# A nanobody against the Photorhabdus gp18 domain protein

A tyrosine stands on a strand of the target, with isoleucines nearby and charged side chains to one side. The target is the cyanophage baseplate Pam3 plug gp18 domain-containing protein from Photorhabdus, and the binder is a nanobody.

Target sequence: MAGIVEIPLSPINQQFDVQLDGINYKMKLIWRDIAGWILDIMTSDSEPIVTGLPLIFGANLLEQYRHLGFNGSLIFYGDINQEKPLRSNLGEEDKLYFITN

Starting nanobody: QWQLVESGGGLVQAGGSLRLSCTASGFTEEINLMGWYRQTAGNEREWVALIFKGGGTFYADSVKGRFTISRDNAKNTVYLQMNSLKPEDTAVYYCTALVRNRATGQTRQYWGQGTPVTVSS

The predicted pose of the binder on its target:
């Protein structure tokens, strides 16, 4: 189904269940001092699908992984005055969106 | 009561251009993003272009380089400039807005009525 969903986040290391286009996944967010927020995506049984995705502005984070069956685009967007995301902005100024066709 | 009002659709020959407009009014919370979806007969809606309140733009691969989304904050209006139109761009184009309810934290997606675009060969 076509639509836009915000994936709610907080500025803490976290792991949670999420449904994207009807499929259940787990996501894990870890802050790394140099790399920023790093996203892992796993099956509902915690088997890895994509690991080590940096949350960067301005691109579909899943562009290189279309062959893995994601039916949508994952876009991180926020404070345009920051070239690099700040740790504290996650889930408030800087938001993660899933966009399905 | 909220409204998303589209205009600018019509009939155009392949290679031509159209500019769609969508004016938002009556929303009580801030709109996080606006944009355009389109729907061809017998298919689900597909996204075309999005613009965030901070100005960032994103495009579907099928329209990159041909379509440009922009906004006029003074008029609370977003535009879709569609150039180099092809017959496969024929669709009903829907304005959409994503709004976050501050009391609940939930987001809700709103839709306009649609404006039809026909590109003839």
């Amino acid at each position: 189904m076509a639509g836009i969903v915000e994936i709610p986040l907080s500025p803490i290391n976290q792991q949670f269940d999420v449904q994207l286009d009807g499929i259940n996944y787990k996501m894990k967010l870890i802050w790394r001092d140099i790399a920023g927020w790093i996203l892992d995506i796993m099956t509902s049984d915690s088997e890895p699908i994509v690991t080590g995705l940096p949350l960067i502005f301005g691109a579909n984070l899943l562009e290189q992984y279309r062959h893995l069956g994601f039916n949508g685009s994952l876009i991180f967007y926020g404070d345009i005055n920051q070239e690099k995301p700040l740790r504290s902005n996650l889930g408030e100024e800087d938001k993660l969106y899933f966009i399905t066709n | 009561q909220w409204q998303l009002v589209e205009s600018g659709g019509g009939l155009v020959q392949a290679g031509g251009s159209l500019r769609l407009s969508c004016t938002a009014s009556g929303f009580t919370e801030e709109i996080n993003l606006m944009g355009w979806y389109r729907q061809t007969a017998g298919n689900e809606r597909e996204w075309v272009a999005l613009i965030f309140k901070g100005g960032g733009t994103f495009y579907a691969d099928s329209v990159k380089g041909r379509f440009t989304i922009s906004r006029d904050n003074a008029k609370n209006t977003v535009y879709l400039q569609m150039n180099s139109l092809k017959p496969e761009d024929t669709a009903v184009y829907y304005c959409t807005a994503l709004v976050r309810n501050r009391a609940t934290g939930q987001t809700r997606q709103y839709w306009g009525q649609g404006t039809p675009v026909t590109v003839s060969s």

Numbering runs sequentially along each chain and follows no antibody scheme. The structures and the direction of every binding change come from computation, and no measurement has confirmed them.

That tyrosine is target Tyr97, and binder Leu33, Phe52 and Leu98 gather around it. The nanobody's CDR2 covers target Ile75 and Tyr77, its CDR3 runs past target Ile4 and Glu6, and its framework meets the target's N-terminus and Ile99. Each variant is made from the best design so far, called the template, and compared with it.

## CDR1 and the turn of CDR2

The first variant changes binder asparagine 32 to tyrosine, leucine 50 to valine and glycine 56 to valine. It is predicted to bind worse and is set aside. Val50 still reaches target Ile99 but loses Ile4, while Val56 rests against target Tyr77 without the backbone hydrogen bond that glycine made. Tyr32 stays marginal. Either loss could matter, but the substitutions cannot be separated.

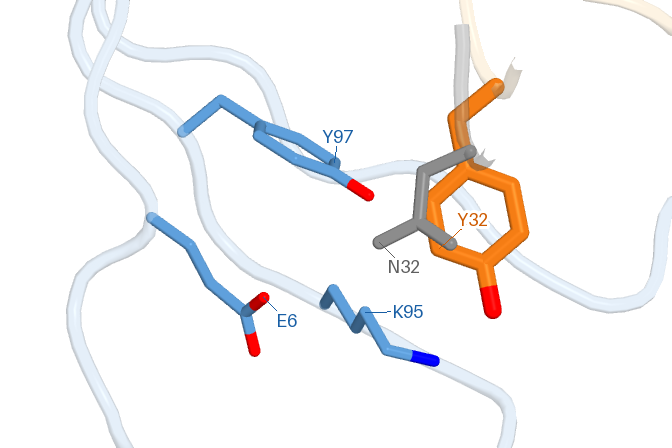
Asparagine 32 to tyrosine, with the old side chain gray, the new one orange, and target Glu6, Lys95 and Tyr97 blue. The close-ups each come from a single predicted structure, whose polar contacts are dashed; some don't hold up in repeat predictions, and the text doesn't count them.

Changing glycine 55 to phenylalanine leaves predicted binding about the same, so the template stands. The ring only grazes target Tyr77, as glycine did. Binder Gly54 gains a backbone hydrogen bond to that tyrosine, perhaps offsetting some packing lost by binder Phe58 and Gln109.

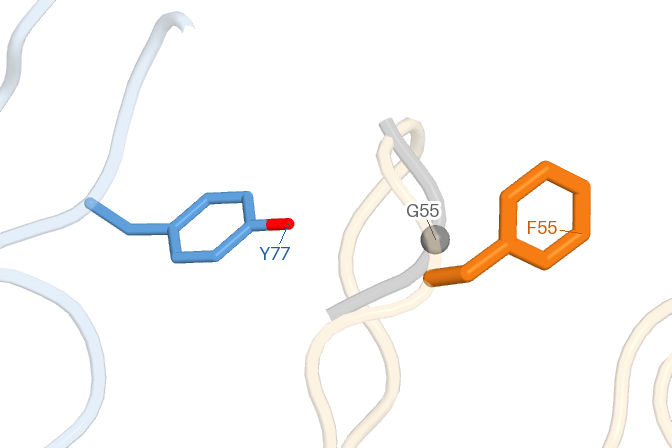
Glycine 55 to phenylalanine, beside target Tyr77.

## CDR3 along the N-terminal strand

With threonine 107 changed to serine, the nanobody is predicted to bind better. Threonine leans on target Glu6, whereas serine forms a hydrogen bond with it. Removing the methyl group may let the hydroxyl turn toward the carboxylate. Ser107 enters the template.

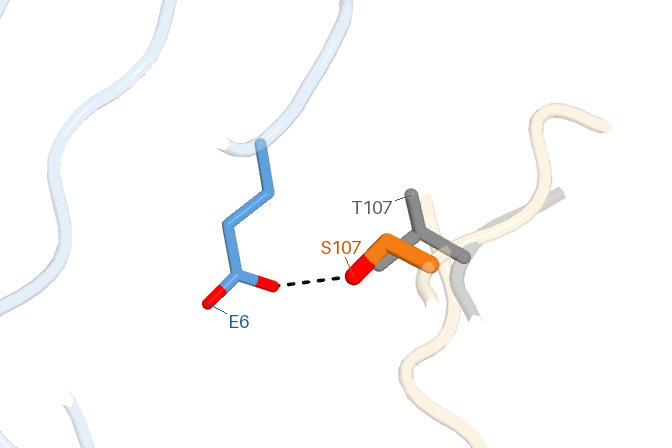
Threonine 107 to serine, beside target Glu6.

Glutamine 109 to serine gives a variant predicted to bind worse. Both residues hydrogen-bond to the backbone of target Ile4, but only glutamine also lies against target Gly3 and Ile4. Its length therefore seems to supply useful packing, and Gln109 stays.

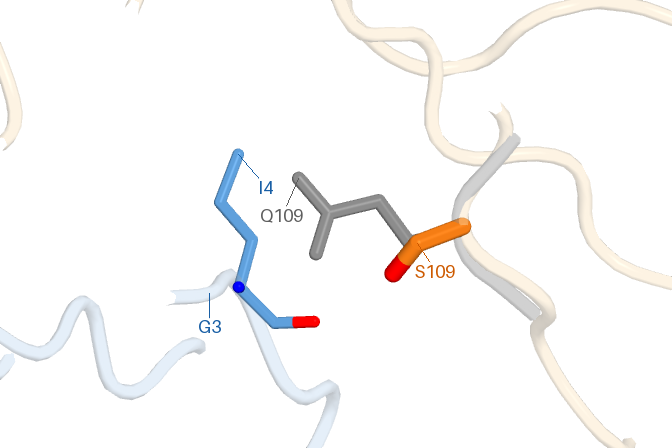
Glutamine 109 to serine, with target Gly3 and Ile4.

## CDR2 and the target's loops

The next variant changes glycine 54 to arginine and phenylalanine 58 to arginine, and is predicted to bind better. Arg54 lies against target Tyr77 and forms a salt bridge with Glu93. Binder Arg58 keeps the contact with target Ile75 and adds a hydrogen bond to the backbone of target Gly58, a pairing that suits arginine's aliphatic stem and polar tip. Binder Tyr37 and Trp47 lose hydrogen bonds, and Phe52 leaves target Ile75. Both arginines are carried forward, though their individual shares are unknown.

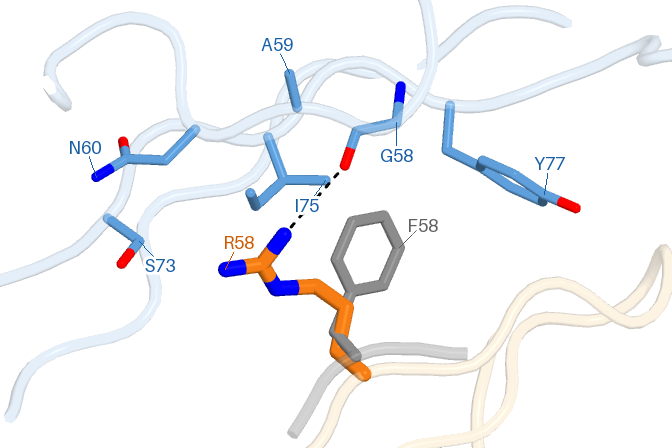
Phenylalanine 58 to arginine, among target Gly58, Ala59, Asn60, Ser73, Ile75 and Tyr77.

## The patch at target Ile4 and Tyr97

Glycine 55 to arginine, together with leucine 98 to tryptophan, is predicted to make binding far worse. The variant has no reliable placement on the target, so its contacts cannot be read. In the template, which is kept, Leu98 sits against target Tyr97, where an indole may be too large. Arg55 could also contribute.

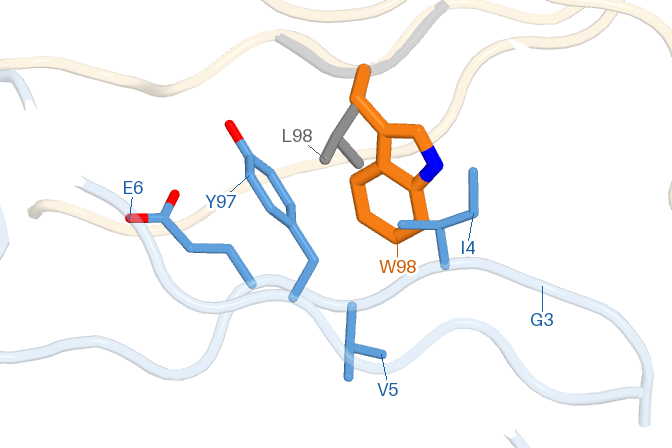
Leucine 98 to tryptophan, overlaid on the template's pose, with target Gly3, Ile4, Val5, Glu6 and Tyr97.

A variant with only leucine 33 changed to tyrosine is predicted to bind far worse and is dropped. Its bound position is also uncertain. Leucine fits against target Ile4 and Tyr97, and a longer, rigid ring with a polar tip probably cannot use that space.

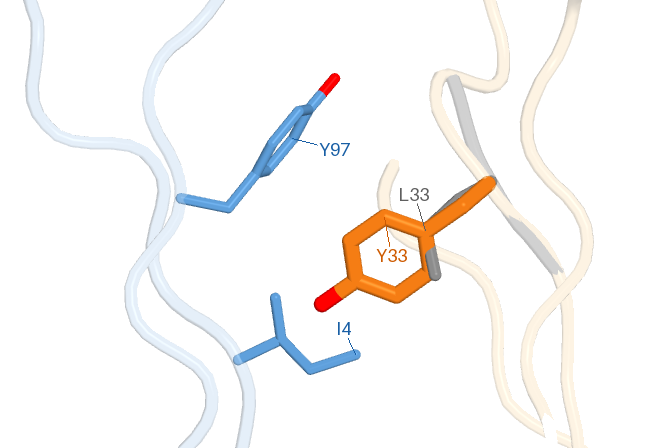
Leucine 33 to tyrosine, overlaid on the template's pose, with target Ile4 and Tyr97.

## Around target Ile75 and Tyr77

Leucine 33 to valine, arginine 54 back to glycine and glycine 56 to methionine come together in a variant predicted to bind better. Val33 keeps leucine's partners. Gly54 gives up the salt bridge to target Glu93 but makes a backbone hydrogen bond to Tyr77, as Gly56 did before. Met56 spreads across target Gly58, Ile75 and Tyr77.

The neighbours adjust too: binder Phe52 regains target Ile75, and it and Leu98 take over packing against target Ile4 from Tyr37 and Leu50. Methionine's flexible, nonpolar chain is a plausible source of the gain, though it is not tested alone. This variant becomes the template.

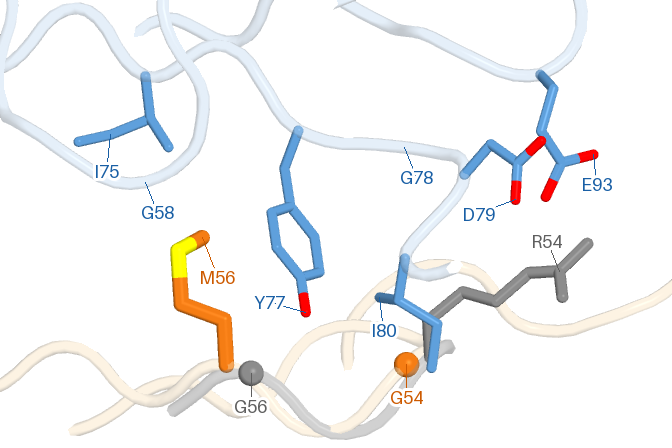
Arginine 54 to glycine and glycine 56 to methionine, with target Gly58, Ile75, Tyr77, Ile80 and Glu93.

Changing methionine 56 to aspartate, glutamine 106 to serine and glutamine 109 to aspartate yields far worse predicted binding, and none is kept. Asp56 holds only target Tyr77, Asp109 loses the hydrogen bond to target Ile4, and binder Val33 and Phe52 also lose packing. Position 106 was peripheral already. Short, charged side chains seem poorly suited to these largely nonpolar surfaces.

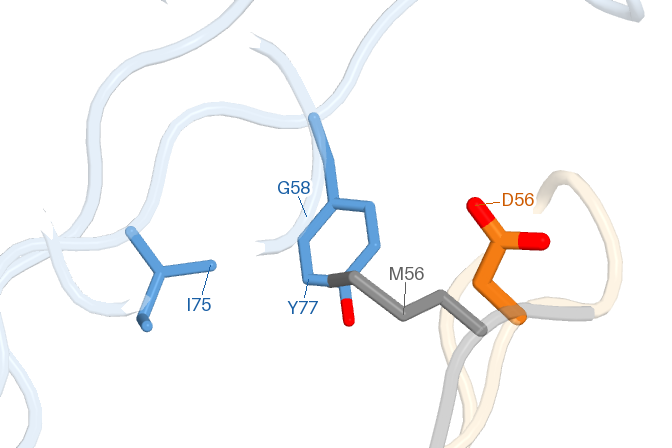
Methionine 56 to aspartate, with target Gly58, Ile75 and Tyr77.

Another variant combines lysine 53 to tryptophan, arginine 58 to asparagine and glutamine 109 to tryptophan. It is predicted to bind far worse and is discarded. No dependable model of the complex emerges to explain why, although the replaced Arg58 and Gln109 both hydrogen-bond to the target's backbone in the template.

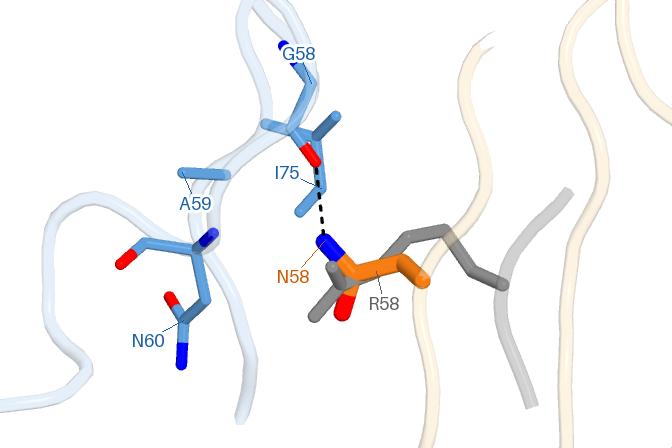
Arginine 58 to asparagine, with target Gly58, Ala59, Asn60 and Ile75.

## Toward the rim at target Glu92 and Lys95

With asparagine 32 changed to phenylalanine, methionine 56 to glycine and leucine 98 to phenylalanine, the nanobody is expected to bind far worse. It cannot be placed with confidence, and the template is unchanged. The variant removes methionine's packing and puts rings where smaller residues met target Lys95, Ile4 and Tyr97, any of which might be responsible.

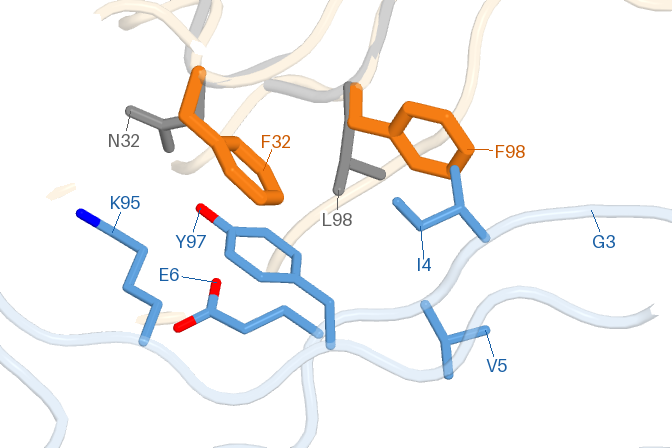
Leucine 98 and asparagine 32 to phenylalanine, overlaid on the template's pose, with target Ile4, Glu6, Lys95 and Tyr97.

Glycine 105 to arginine with serine 107 to asparagine is predicted to bind far worse, so neither is adopted. Yet Arg105 forms a salt bridge with target Glu92 and hydrogen bonds to the backbone of Leu9 and Gly91, while Asn107 retains the bond to target Glu6. The contacts do not explain this result.

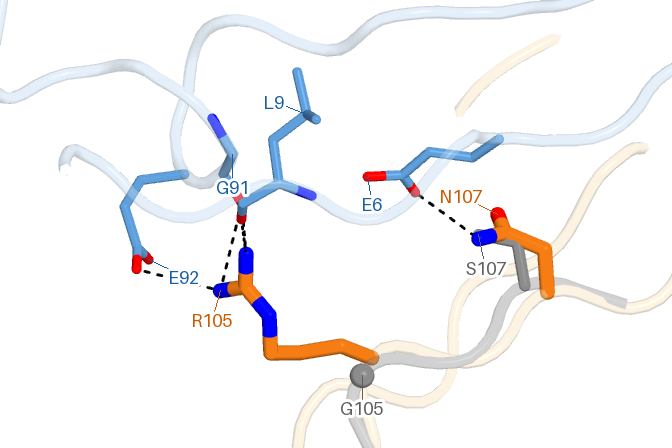
Glycine 105 to arginine and serine 107 to asparagine, with target Glu6, Leu9, Gly91 and Glu92.

For asparagine 32 to tyrosine, glycine 55 to leucine and glycine 105 to tyrosine, the prediction is far worse binding. Tyr32 adds contact with target Asp79, Tyr105 hydrogen-bonds to target Glu92, and Leu55 hardly engages. Meanwhile binder Phe52 loses target Ile4 and Ile75, so the gains at the rim may come at the expense of the centre. The template stands.

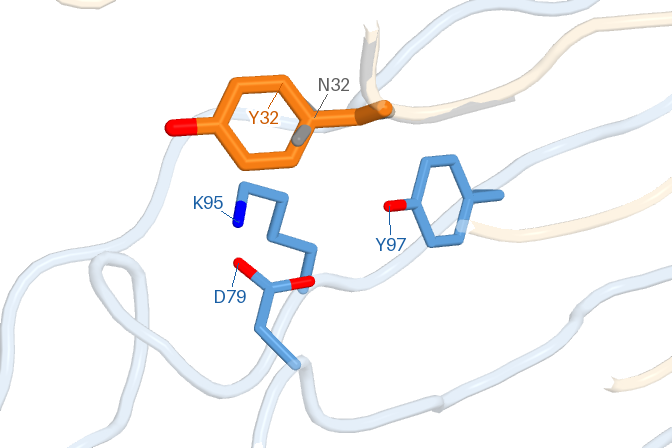
Asparagine 32 to tyrosine, with target Asp79, Lys95 and Tyr97.

## Across the strands, from target Ile75 to Glu6

Arginine 58 to glutamine, on its own, is predicted to make binding far worse. Glutamine preserves the hydrogen bond to the backbone of target Gly58 but no longer lies against Ile75. That packing, or possibly the positive charge, appears important, and arginine stays.

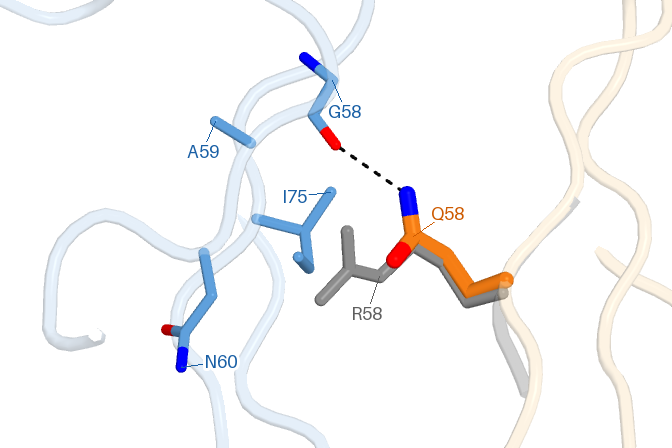
Arginine 58 to glutamine, with target Gly58, Ala59, Asn60 and Ile75.

The variant with leucine 98 changed to tyrosine is predicted to bind far worse and is not kept. Tyr98 still touches target Ile4 and Tyr97, and it hydrogen-bonds to Glu6. However, binder Ser107 loses its own bond to that glutamate, Phe52 leaves target Ile4, and Asn32 leaves target Lys95. The ring seems to fit only by disturbing its neighbours, consistent with the variants carrying tryptophan or phenylalanine here.

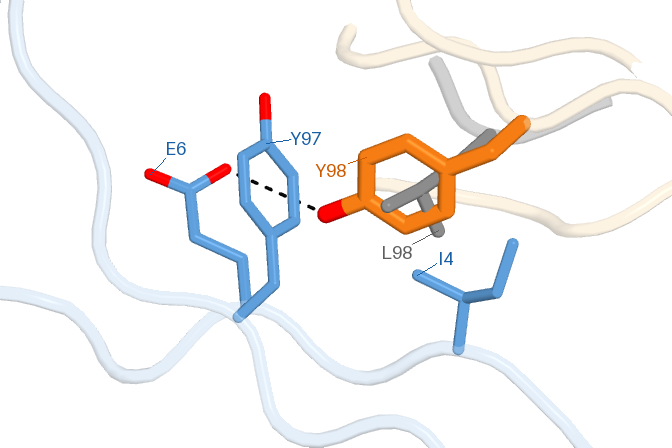
Leucine 98 to tyrosine, with target Ile4, Glu6 and Tyr97.

Changing phenylalanine 52 to methionine, methionine 56 to leucine and arginine 100 to glutamate gives far worse predicted binding. Met52 loses target Ile4, and Leu56 loses target Ile75. Glu100 pairs with target Lys95, but it gives up arginine's hydrogen bond to target Gly91 and replaces the salt bridge to Glu6 with likely repulsion. Packing and charge may both contribute, and the variant is set aside.

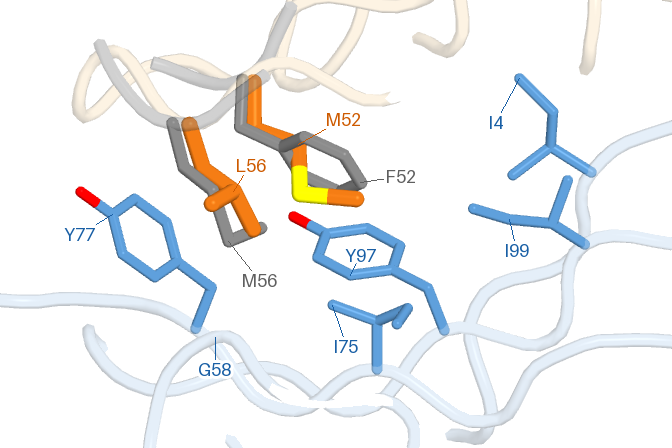
Phenylalanine 52 to methionine and methionine 56 to leucine, with target Ile4, Gly58, Ile75, Tyr77, Tyr97 and Ile99.

## The whole interface

The best design of the series differs from the start at Val33, Met56, Arg58 and Ser107. It is predicted to bind far better than the starting nanobody, and its interface is modelled with confidence.

Final nanobody: QWQLVESGGGLVQAGGSLRLSCTASGFTEEINVMGWYRQTAGNEREWVALIFKGGMTRYADSVKGRFTISRDNAKNTVYLQMNSLKPEDTAVYYCTALVRNRATGQSRQYWGQGTPVTVSS

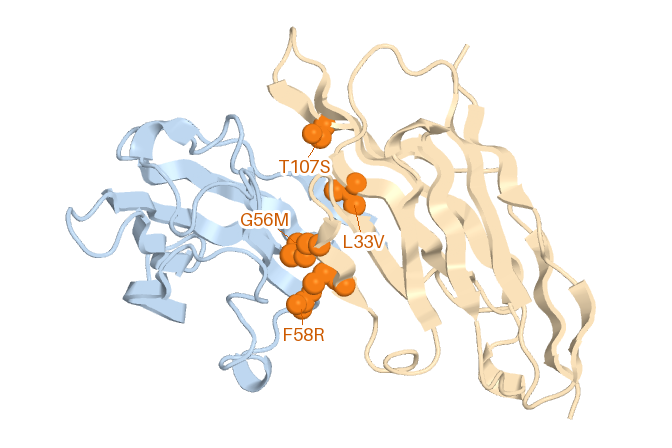
The final complex, with the target pale blue, the binder pale orange and the side chains that differ from the start as orange spheres.

The predictions favor compact aliphatic side chains at binder positions 33 and 98, against target Ile4 and Tyr97. Beside them, the best design has aromatic Phe52 and flexible Met56 covering target Ile75 and Tyr77, although neither position is varied alone. Its framework residues Tyr37, Trp47 and Leu50 continue the interface over the target's N-terminus and Ile99.

Around this centre, the favored polar residues are Arg58 and Gln109, each long enough to pack against the target while bonding to its backbone, and a small hydroxyl at binder position 107. That serine shares target Glu6 with binder Arg100.

The predictions argue against aromatic rings at binder positions 33 and 98 and against shortening Arg58 or Gln109. More tentatively, since these substitutions come in combinations, they disfavor acidic residues at 56, 100 and 109 and bulky ones at 32 and 105, even when those add contacts at the rim.